The target is the transcriptional regulator MraZ from Chloroflexota.

Target sequence: MYFFGTFEHSIDERGRLAIPARYRTAFVDGGVIRPGPEGGLELYTNAGFDSQFSTRLTEATGNDSPEARRLRRGFMSVAYPVELDKQGRILIDRPLRESAMLTGKILIIGCGDYLELWHPDRWAEELARIADLQVQTGQE

Starting nanobody, numbered sequentially along the chain: QVQLVETGGGLVQPGGSLRLSCTASGFTSDYNALTWYRQAPGKQRELVAVIATDSGYTNYTDSVRGRFTISRDNTKNMVYLQMNSLKPEDTAVYYCNVLLSGSWGQGTQVTVSS

Predicted starting complex, target first:
């Protein structure tokens, strides 16, 4: 269930993207896609998404608080189901693709519990932020 | 295993230029980044510049933006830092690094003084 590595794939004009072959069995029952906070998309297995939702509920202040309801809306209203086609591809709707500037070459990033989908230039910006963190964490 | 060798440091007057070079061997991924860091006496090591190996996208810390240029050659095993308009505050040991490799070289000393 762990996702590793970086994979270069292409998204076609209709928004179809092949999932790396080694991970396709994790998505045979579908998955969930949503925009991430740093400009990429997050792609979860169904089980992984259920875990994220359970974590969000635990962090909420209560089911009936306005803040808890706002957090649930913010997380869930932008999350959408996806399914693999016979060629092992998912379809990403245009608003989601455009929110992450996904066209042509894209990078699929293993992030442990989920996959991320990045425009290569935005991923390069994220690599710079990771480099800055490397020295702040005391790897001296 | 990544191995890093920095060269090109030296003593230079303010306003001068230097070009640092780095051989990064054991590096096999086109989706990584090559970086320059520096460490001045009594300070923590800081990022100077980064180049993404796939896209060629570059970024710099603010204090060197417009004065320093990171680049690599077509063989993907050399990285450079062109340093122009050098200031005394640029004095440091400069290190190249393959991002998150866990390996550091000995660095190369850059000293800017009149």
């Amino acid at each position: 269930m762990y996702f590793f590595g970086t994979f270069e794939h292409s998204i076609d004009e209709r928004g179809r993207l092949a999932i790396p072959a080694r991970y396709r069995t994790a998505f045979v029952d579908g998955g969930v896609i949503r925009p991430g906070p740093e400009g990429g998309l997050e792609l979860y297995t169904n089980a992984g998404f259920d875990s994220q939702f359970s974590t969000r509920l635990t962090e909420a202040t209560g089911n009936d608080s306005p803040e808890a309801r706002r957090l649930r809306r913010g997380f869930m209203s932008v999350a959408y189901p996806v399914e693999l086609d016979k060629q092992g591809r998912i379809l990403i709707d245009r608003p989601l693709r455009e929110s992450a500037m996904l066209t042509g070459k894209i990078l699929i990033i293993g992030c442990g519990d989920y996959l991320e989908l990045w425009h290569p230039d935005r991923w390069a910006e994220e690599l710079a932020r990771i480099a800055d963190l490397q020295v702040q964490t005391g790897q001296e | 295993q990544v191995q890093l060798v920095e060269t090109g440091g030296g003593l230079v007057q303010p306003g001068g230029s230097l070009r640092l070079s780095c051989t990064a061997s054991g590096f096999t991924s086109d989706y990584n980044a090559l970086t320059w860091y520096r460490q001045a006496p009594g300070k923590q090591r800081e990022l100077v510049a980064v180049i993404a190996t796939d896209s060629g996208y570059t970024n710099y810390t603010d204090s060197v933006r417009g004065r320093f240029t990171i680049s690599r050659d077509n063989t993907k095993n050399m990285v450079y830092l062109q340093m122009n308009s050098l200031k005394p505050e640029d004095t440091a040991v400069y290190y190249c690094n393959v991002l998150l490799s866990g390996s550091w070289g000995q660095g190369t000393q850059v000293t800017v003084s009149s």

All structures and binding outcomes here are computational predictions, and none has been measured.

## Design 1: positions 35 and 57

What happens when the binder changes T to I at position 35 in CDR1 and Y to R at position 57 in CDR2?

Predicted binding is stronger, and this design becomes the parent for further changes. I35 packs against target A131, which T35 only grazed. Y57 hardly reached target A124, whereas R57 rests on target P120 and forms a salt bridge with D121. Nonpolar packing and charge pairing may both help, but their effects cannot be separated here.

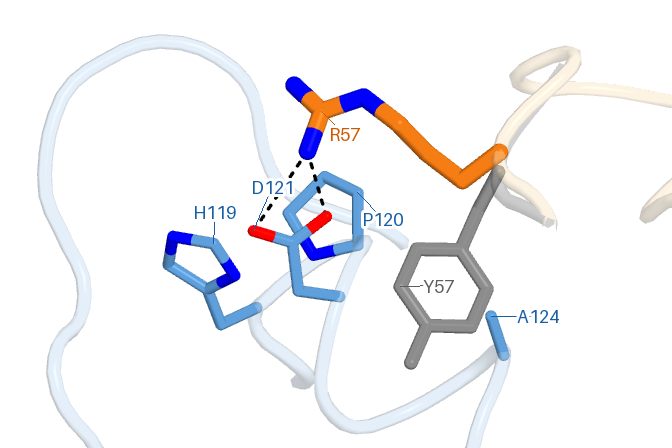
Y to R at position 57 near target P120, D121 and A124, with the old side chain gray (overlaid on the new pose), the new one orange and target residues blue. Here and below, any dashes link polar atoms that lie close in one sampled model; only those that persist from model to model count as bonds in the text.

## Design 2: position 52

How does A to D at position 52, in the binder's CDR2, fare?

It comes out ahead in the prediction and is kept. A52 only brushed target L127, while D52 packs against it. Aspartate is an unusual partner for leucine, so the gain may owe more to added reach than to charge.

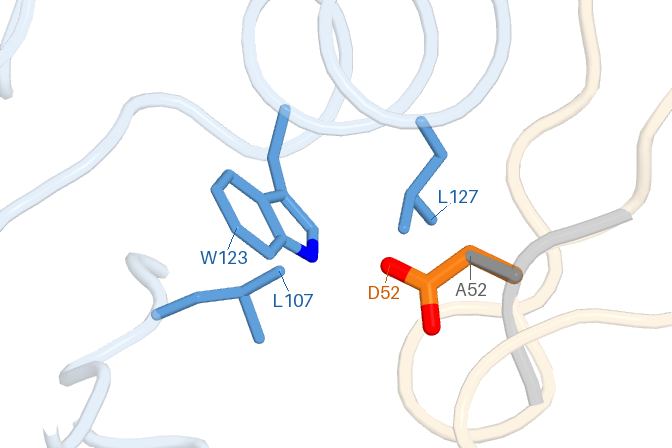
A to D at position 52, beside target L107, W123 and L127.

## Design 3: positions 55 and 99

What follows from S to T at position 55 in CDR2 with L to K at position 99 in CDR3?

The predicted effect is strongly negative, so the parent stays. In the parent, S55 lies against target L107, and L99 against target I130 and A131. The variant cannot be placed reliably, leaving its contacts unknown. A charged lysine plausibly suits that nonpolar patch poorly, though the branched threonine may share the blame.

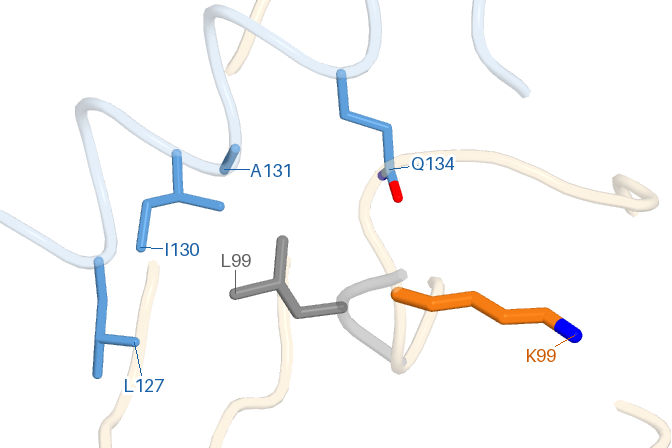
L to K at position 99, overlaid on the parent's pose near target L127, I130, A131 and Q134.

## Design 4: position 54

What does D to F at position 54, in CDR2, do?

The modelled interface improves, giving a new parent. D54 packed only against target T6, while F54 spreads across target T6, F7, E8 and L107. A broad ring probably covers this strand surface better, and removing a negative charge near target E8 may also help.

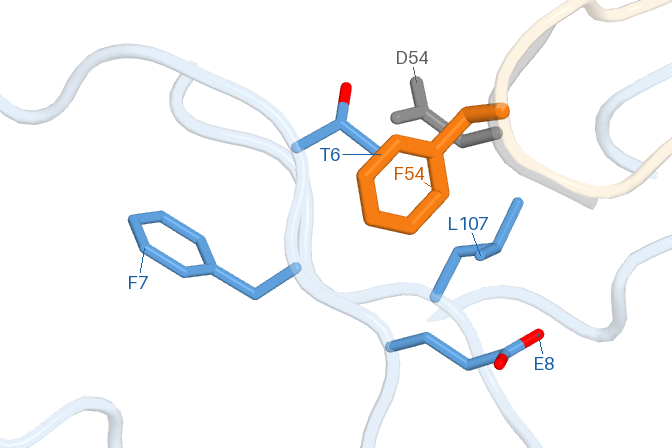
D to F at position 54, with target T6, F7, E8 and L107.

## Design 5: positions 35 and 58

Where do I to D at position 35 and T to I at position 58, in CDR2, leave the binder?

It falls far behind in the prediction, and neither change is kept. The parent's I35 sits against target A131, while T58 only skims target A124. No dependable pose emerges for the variant. Burying a carboxylate against alanine is a likely cost, but position 58 cannot be ruled out.

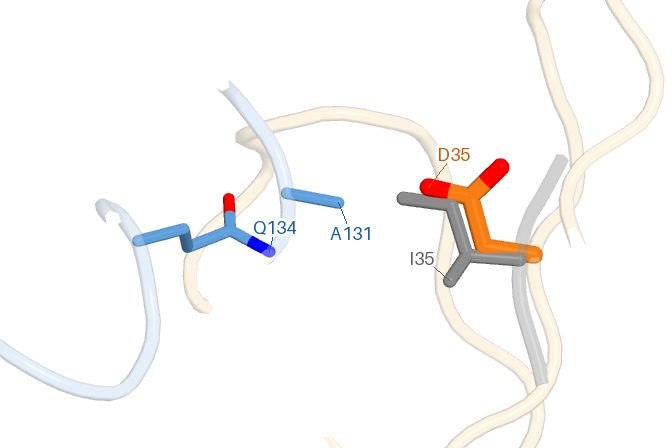
I to D at position 35, overlaid on the parent's pose beside target A131 and Q134.

## Design 6: position 52

What is the effect of D to E at position 52 of the binder?

Predicted binding is much weaker, so D52 remains. The aspartate packs against target L127, but with glutamate the binder has no trustworthy placement. Since the charge is the same, the extra methylene group may be more than the site can hold.

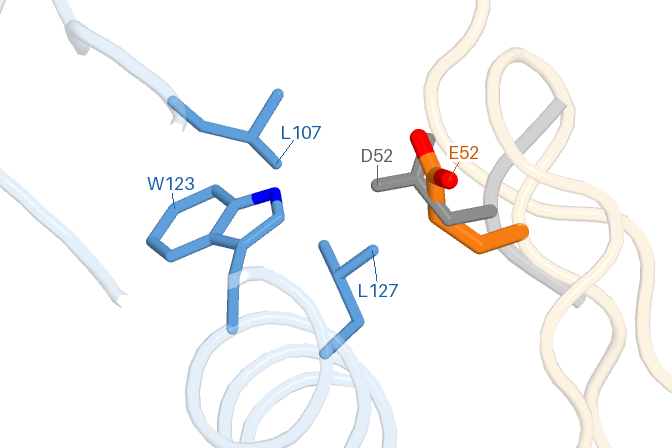
D to E at position 52, near target L107, W123 and L127.

## Design 7: position 57

How does the binder respond to R to L at position 57?

The modelled interface deteriorates sharply, and the parent stands. L57 still rests on target P120 but loses arginine's packing and salt bridge with target D121. Elsewhere, binder S55 loses its packing on target L107, while binder L99 gains contact with target Q134. This single change suggests that nonpolar contact with P120 cannot replace the charge pair.

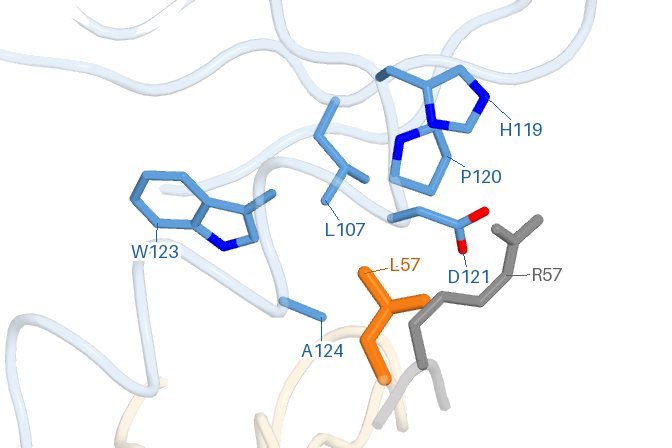
R to L at position 57, among target residues including P120, D121 and A124.

## Design 8: positions 31, 32 and 55

What comes of Y to T at position 31 and N to R at position 32, both in CDR1, together with S to N at position 55?

This is expected to be a stronger binder, and all three changes pass into the new parent. N32 hardly met target L127, whereas R32 hydrogen-bonds to target T6 and packs against T6 and W123. Position 31 has no stable target contact before or after. N55 only grazes target E8, L107 and P120, where S55 packed against L107.

Farther away, the backbones of binder V98 and S101 gain hydrogen bonds to target Q134 as binder N97 loses its own, and binder L100 settles against target I130. Binder R45 and R57 stop packing against target V135 and D121, respectively, though the salt bridge survives. The long, polar R32 is a plausible source of the gain, but this design does not isolate it.

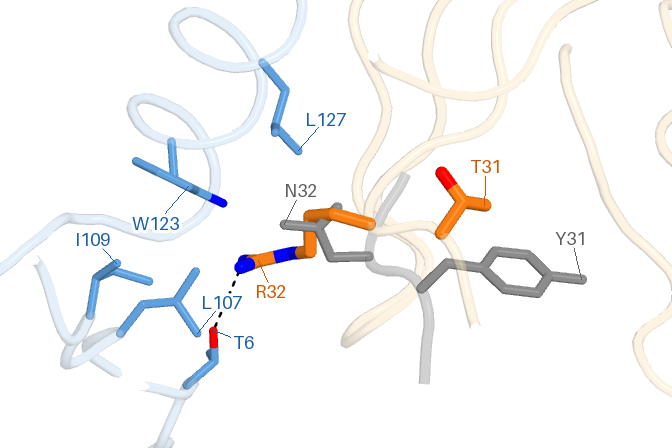
N to R at position 32 and Y to T at position 31, near target T6, W123 and L127.

## Design 9: positions 57 and 100

What if the binder takes R to S at position 57 and L to A at position 100 in CDR3?

The predicted effect is negative, and both changes are dropped. S57 loses the salt bridge and merely brushes target P120, D121 and A124. A100 keeps the backbone hydrogen bond to target Q134 but gives up packing against target I130. Binder Y37, V98 and S101 also lose their hydrogen bonds to Q134, although binder W104 gains contact with target V135. Both new side chains seem too short to do their predecessors' work.

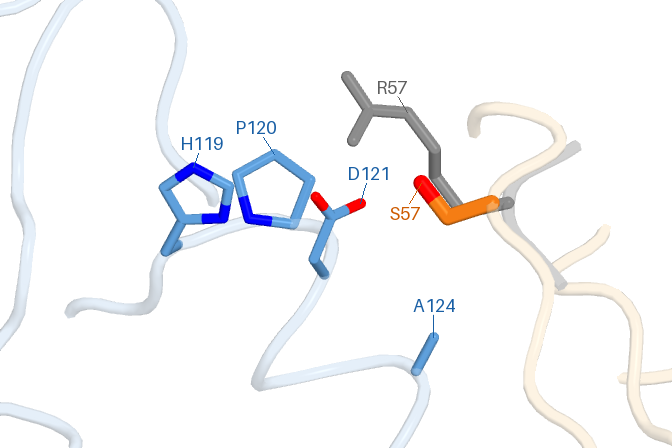
R to S at position 57, with target H119, P120, D121 and A124.

## Design 10: position 54

How does F to S at position 54 compare with the parent?

It comes out far behind in the prediction, so F54 stays. The ring covered target T6, F7, E8 and L107, while serine makes no lasting target contact. Binder R45 regains packing against target V135, apparently too little to offset the uncovered surface.

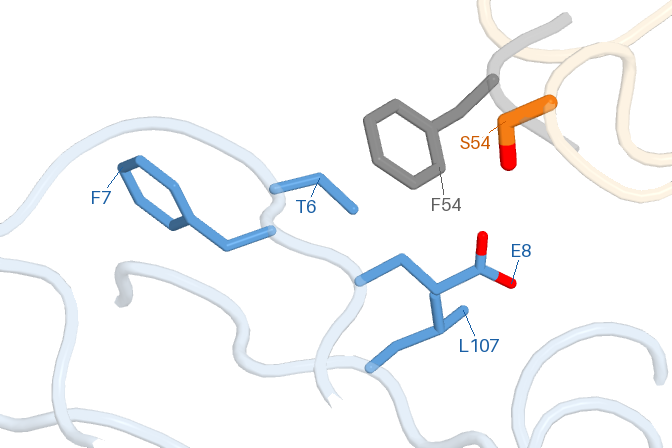
F to S at position 54, beside target T6, F7, E8 and L107.

## Design 11: positions 54, 55 and 57

What results from F to Y at position 54, N to Q at position 55 and R to K at position 57?

Predicted binding is far weaker, and the parent is retained. There, F54 covers the target's strands, N55 makes only glancing contact and R57 pairs with target D121. The variant has no reliable pose, so contacts cannot identify the cause. Each change preserves general chemistry, yet an added hydroxyl, a longer amide or a differently shaped cation could each upset the fit.

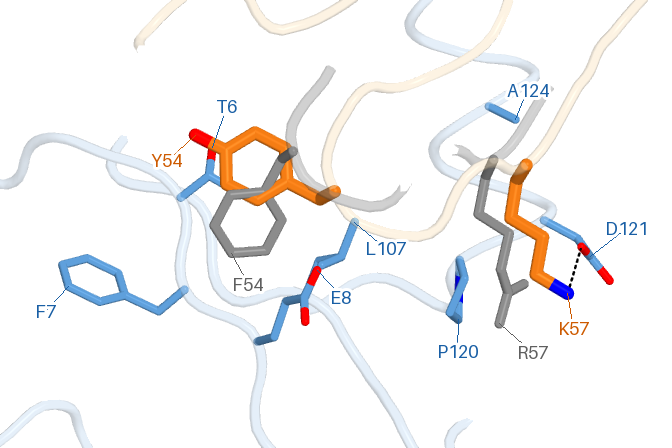
R to K at position 57 and F to Y at position 54, near target T6, E8, L107, P120 and D121.

## Design 12: position 52

Which way does D to M at position 52 move the prediction?

The variant is expected to be a much weaker binder and is set aside. D52 lies against target L127, while the methionine design finds no convincing placement. Methionine would normally suit a leucine neighbour, so its length may be the problem, as suspected for glutamate.

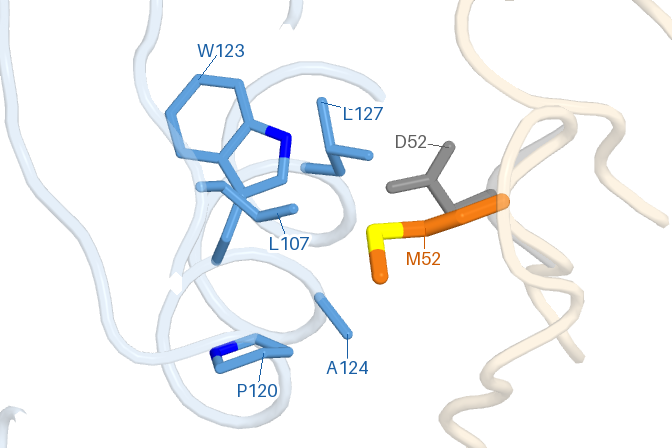
D to M at position 52, near target L107, W123, A124 and L127.

## Design 13: positions 54 and 98

What do F to I at position 54 and V to Y at position 98, in CDR3, do together?

The modelled interface deteriorates greatly, and neither is carried forward. I54 keeps contact with target T6 but loses F7, E8 and L107. Y98 preserves valine's backbone hydrogen bond to target Q134, while binder Y37 loses its bond to Q134 and binder L100 its packing against target I130. Isoleucine probably lacks the ring's breadth, though the bulky Y98 may contribute.

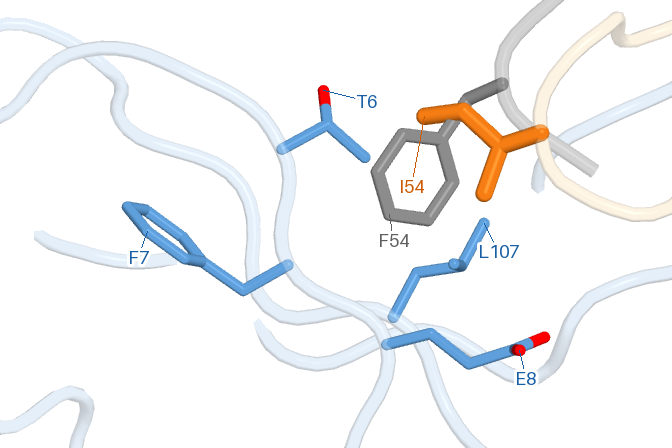
F to I at position 54, with target T6, F7, E8 and L107.

## Design 14: position 52

How does D to E at position 52 fare now that the parent carries T31, R32 and N55?

The predicted effect is again strongly negative, and D52 is kept. The parent's aspartate still packs against target L127, and the glutamate variant again cannot be placed with confidence. The same result in two backgrounds supports a local limit on length.

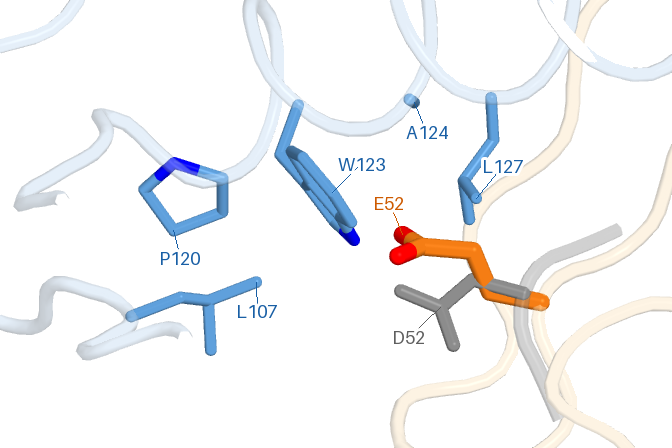
D to E at position 52, among target L107, P120, W123, A124 and L127.

## Design 15: positions 32 and 98

What happens with R to M at position 32 and V to R at position 98?

Predicted binding is weaker, so the parent holds. M32 only skims target L127, losing arginine's hydrogen bond to target T6 and its packing against T6 and W123. R98 loses the backbone hydrogen bond to target Q134. Binder Y37 also loses its bond to Q134, and binder L100 its packing against target I130, while binder Q44 and W104 gain contact with target Q139 and V135, respectively. Methionine's side chain cannot donate a hydrogen bond, which may matter, but either change could be responsible.

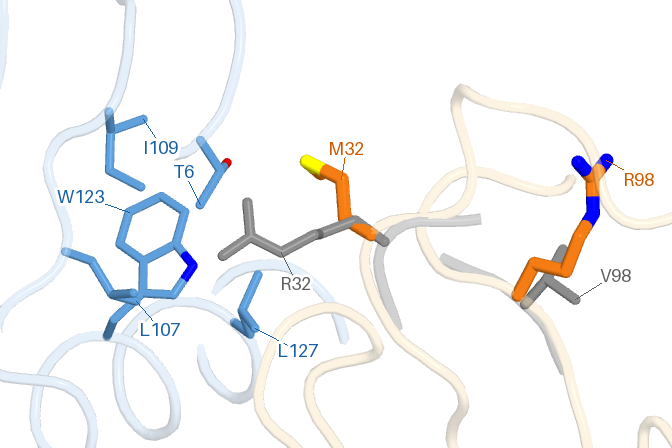
R to M at position 32 and V to R at position 98, with target T6, W123 and L127.

## What the target wants

Design 8 is the best overall. It comes out far ahead of the starting nanobody in the prediction, with moderate confidence in its modelled interface.

Final sequence: QVQLVETGGGLVQPGGSLRLSCTASGFTSDTRALIWYRQAPGKQRELVAVIDTFNGRTNYTDSVRGRFTISRDNTKNMVYLQMNSLKPEDTAVYYCNVLLSGSWGQGTQVTVSS

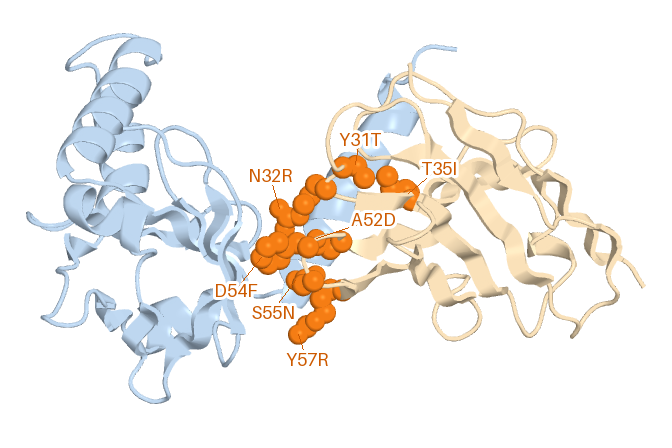
The final complex, with the target pale blue, the binder pale orange and side chains that differ from the start as orange spheres.

The predictions most clearly favor three CDR2 residues, each supported by single changes: a broad phenylalanine ring at 54 over target T6, F7, E8 and L107, an arginine at 57 paired with target D121, and a short aspartate at 52 against target L127. Combined changes also point to arginine at 32, reaching target T6 and W123.

Along the target's helix, the predictions favor nonpolar packing, with binder I35, L47, V50, L99 and L100 together covering target A128, I130 and A131. Binder Y37 packs against target A131 and V135 and hydrogen-bonds to Q134, which the backbones of binder V98, L100 and S101 also engage. Positions 37, 47 and 50 are never varied, so their preferences remain untested.

The predictions disfavor long side chains at binder position 52, serine at 54 and loss of the salt bridge at 57. With less certainty, because other changes accompany them, they also argue against isoleucine at 54, aspartate at 35 and lysine at 99.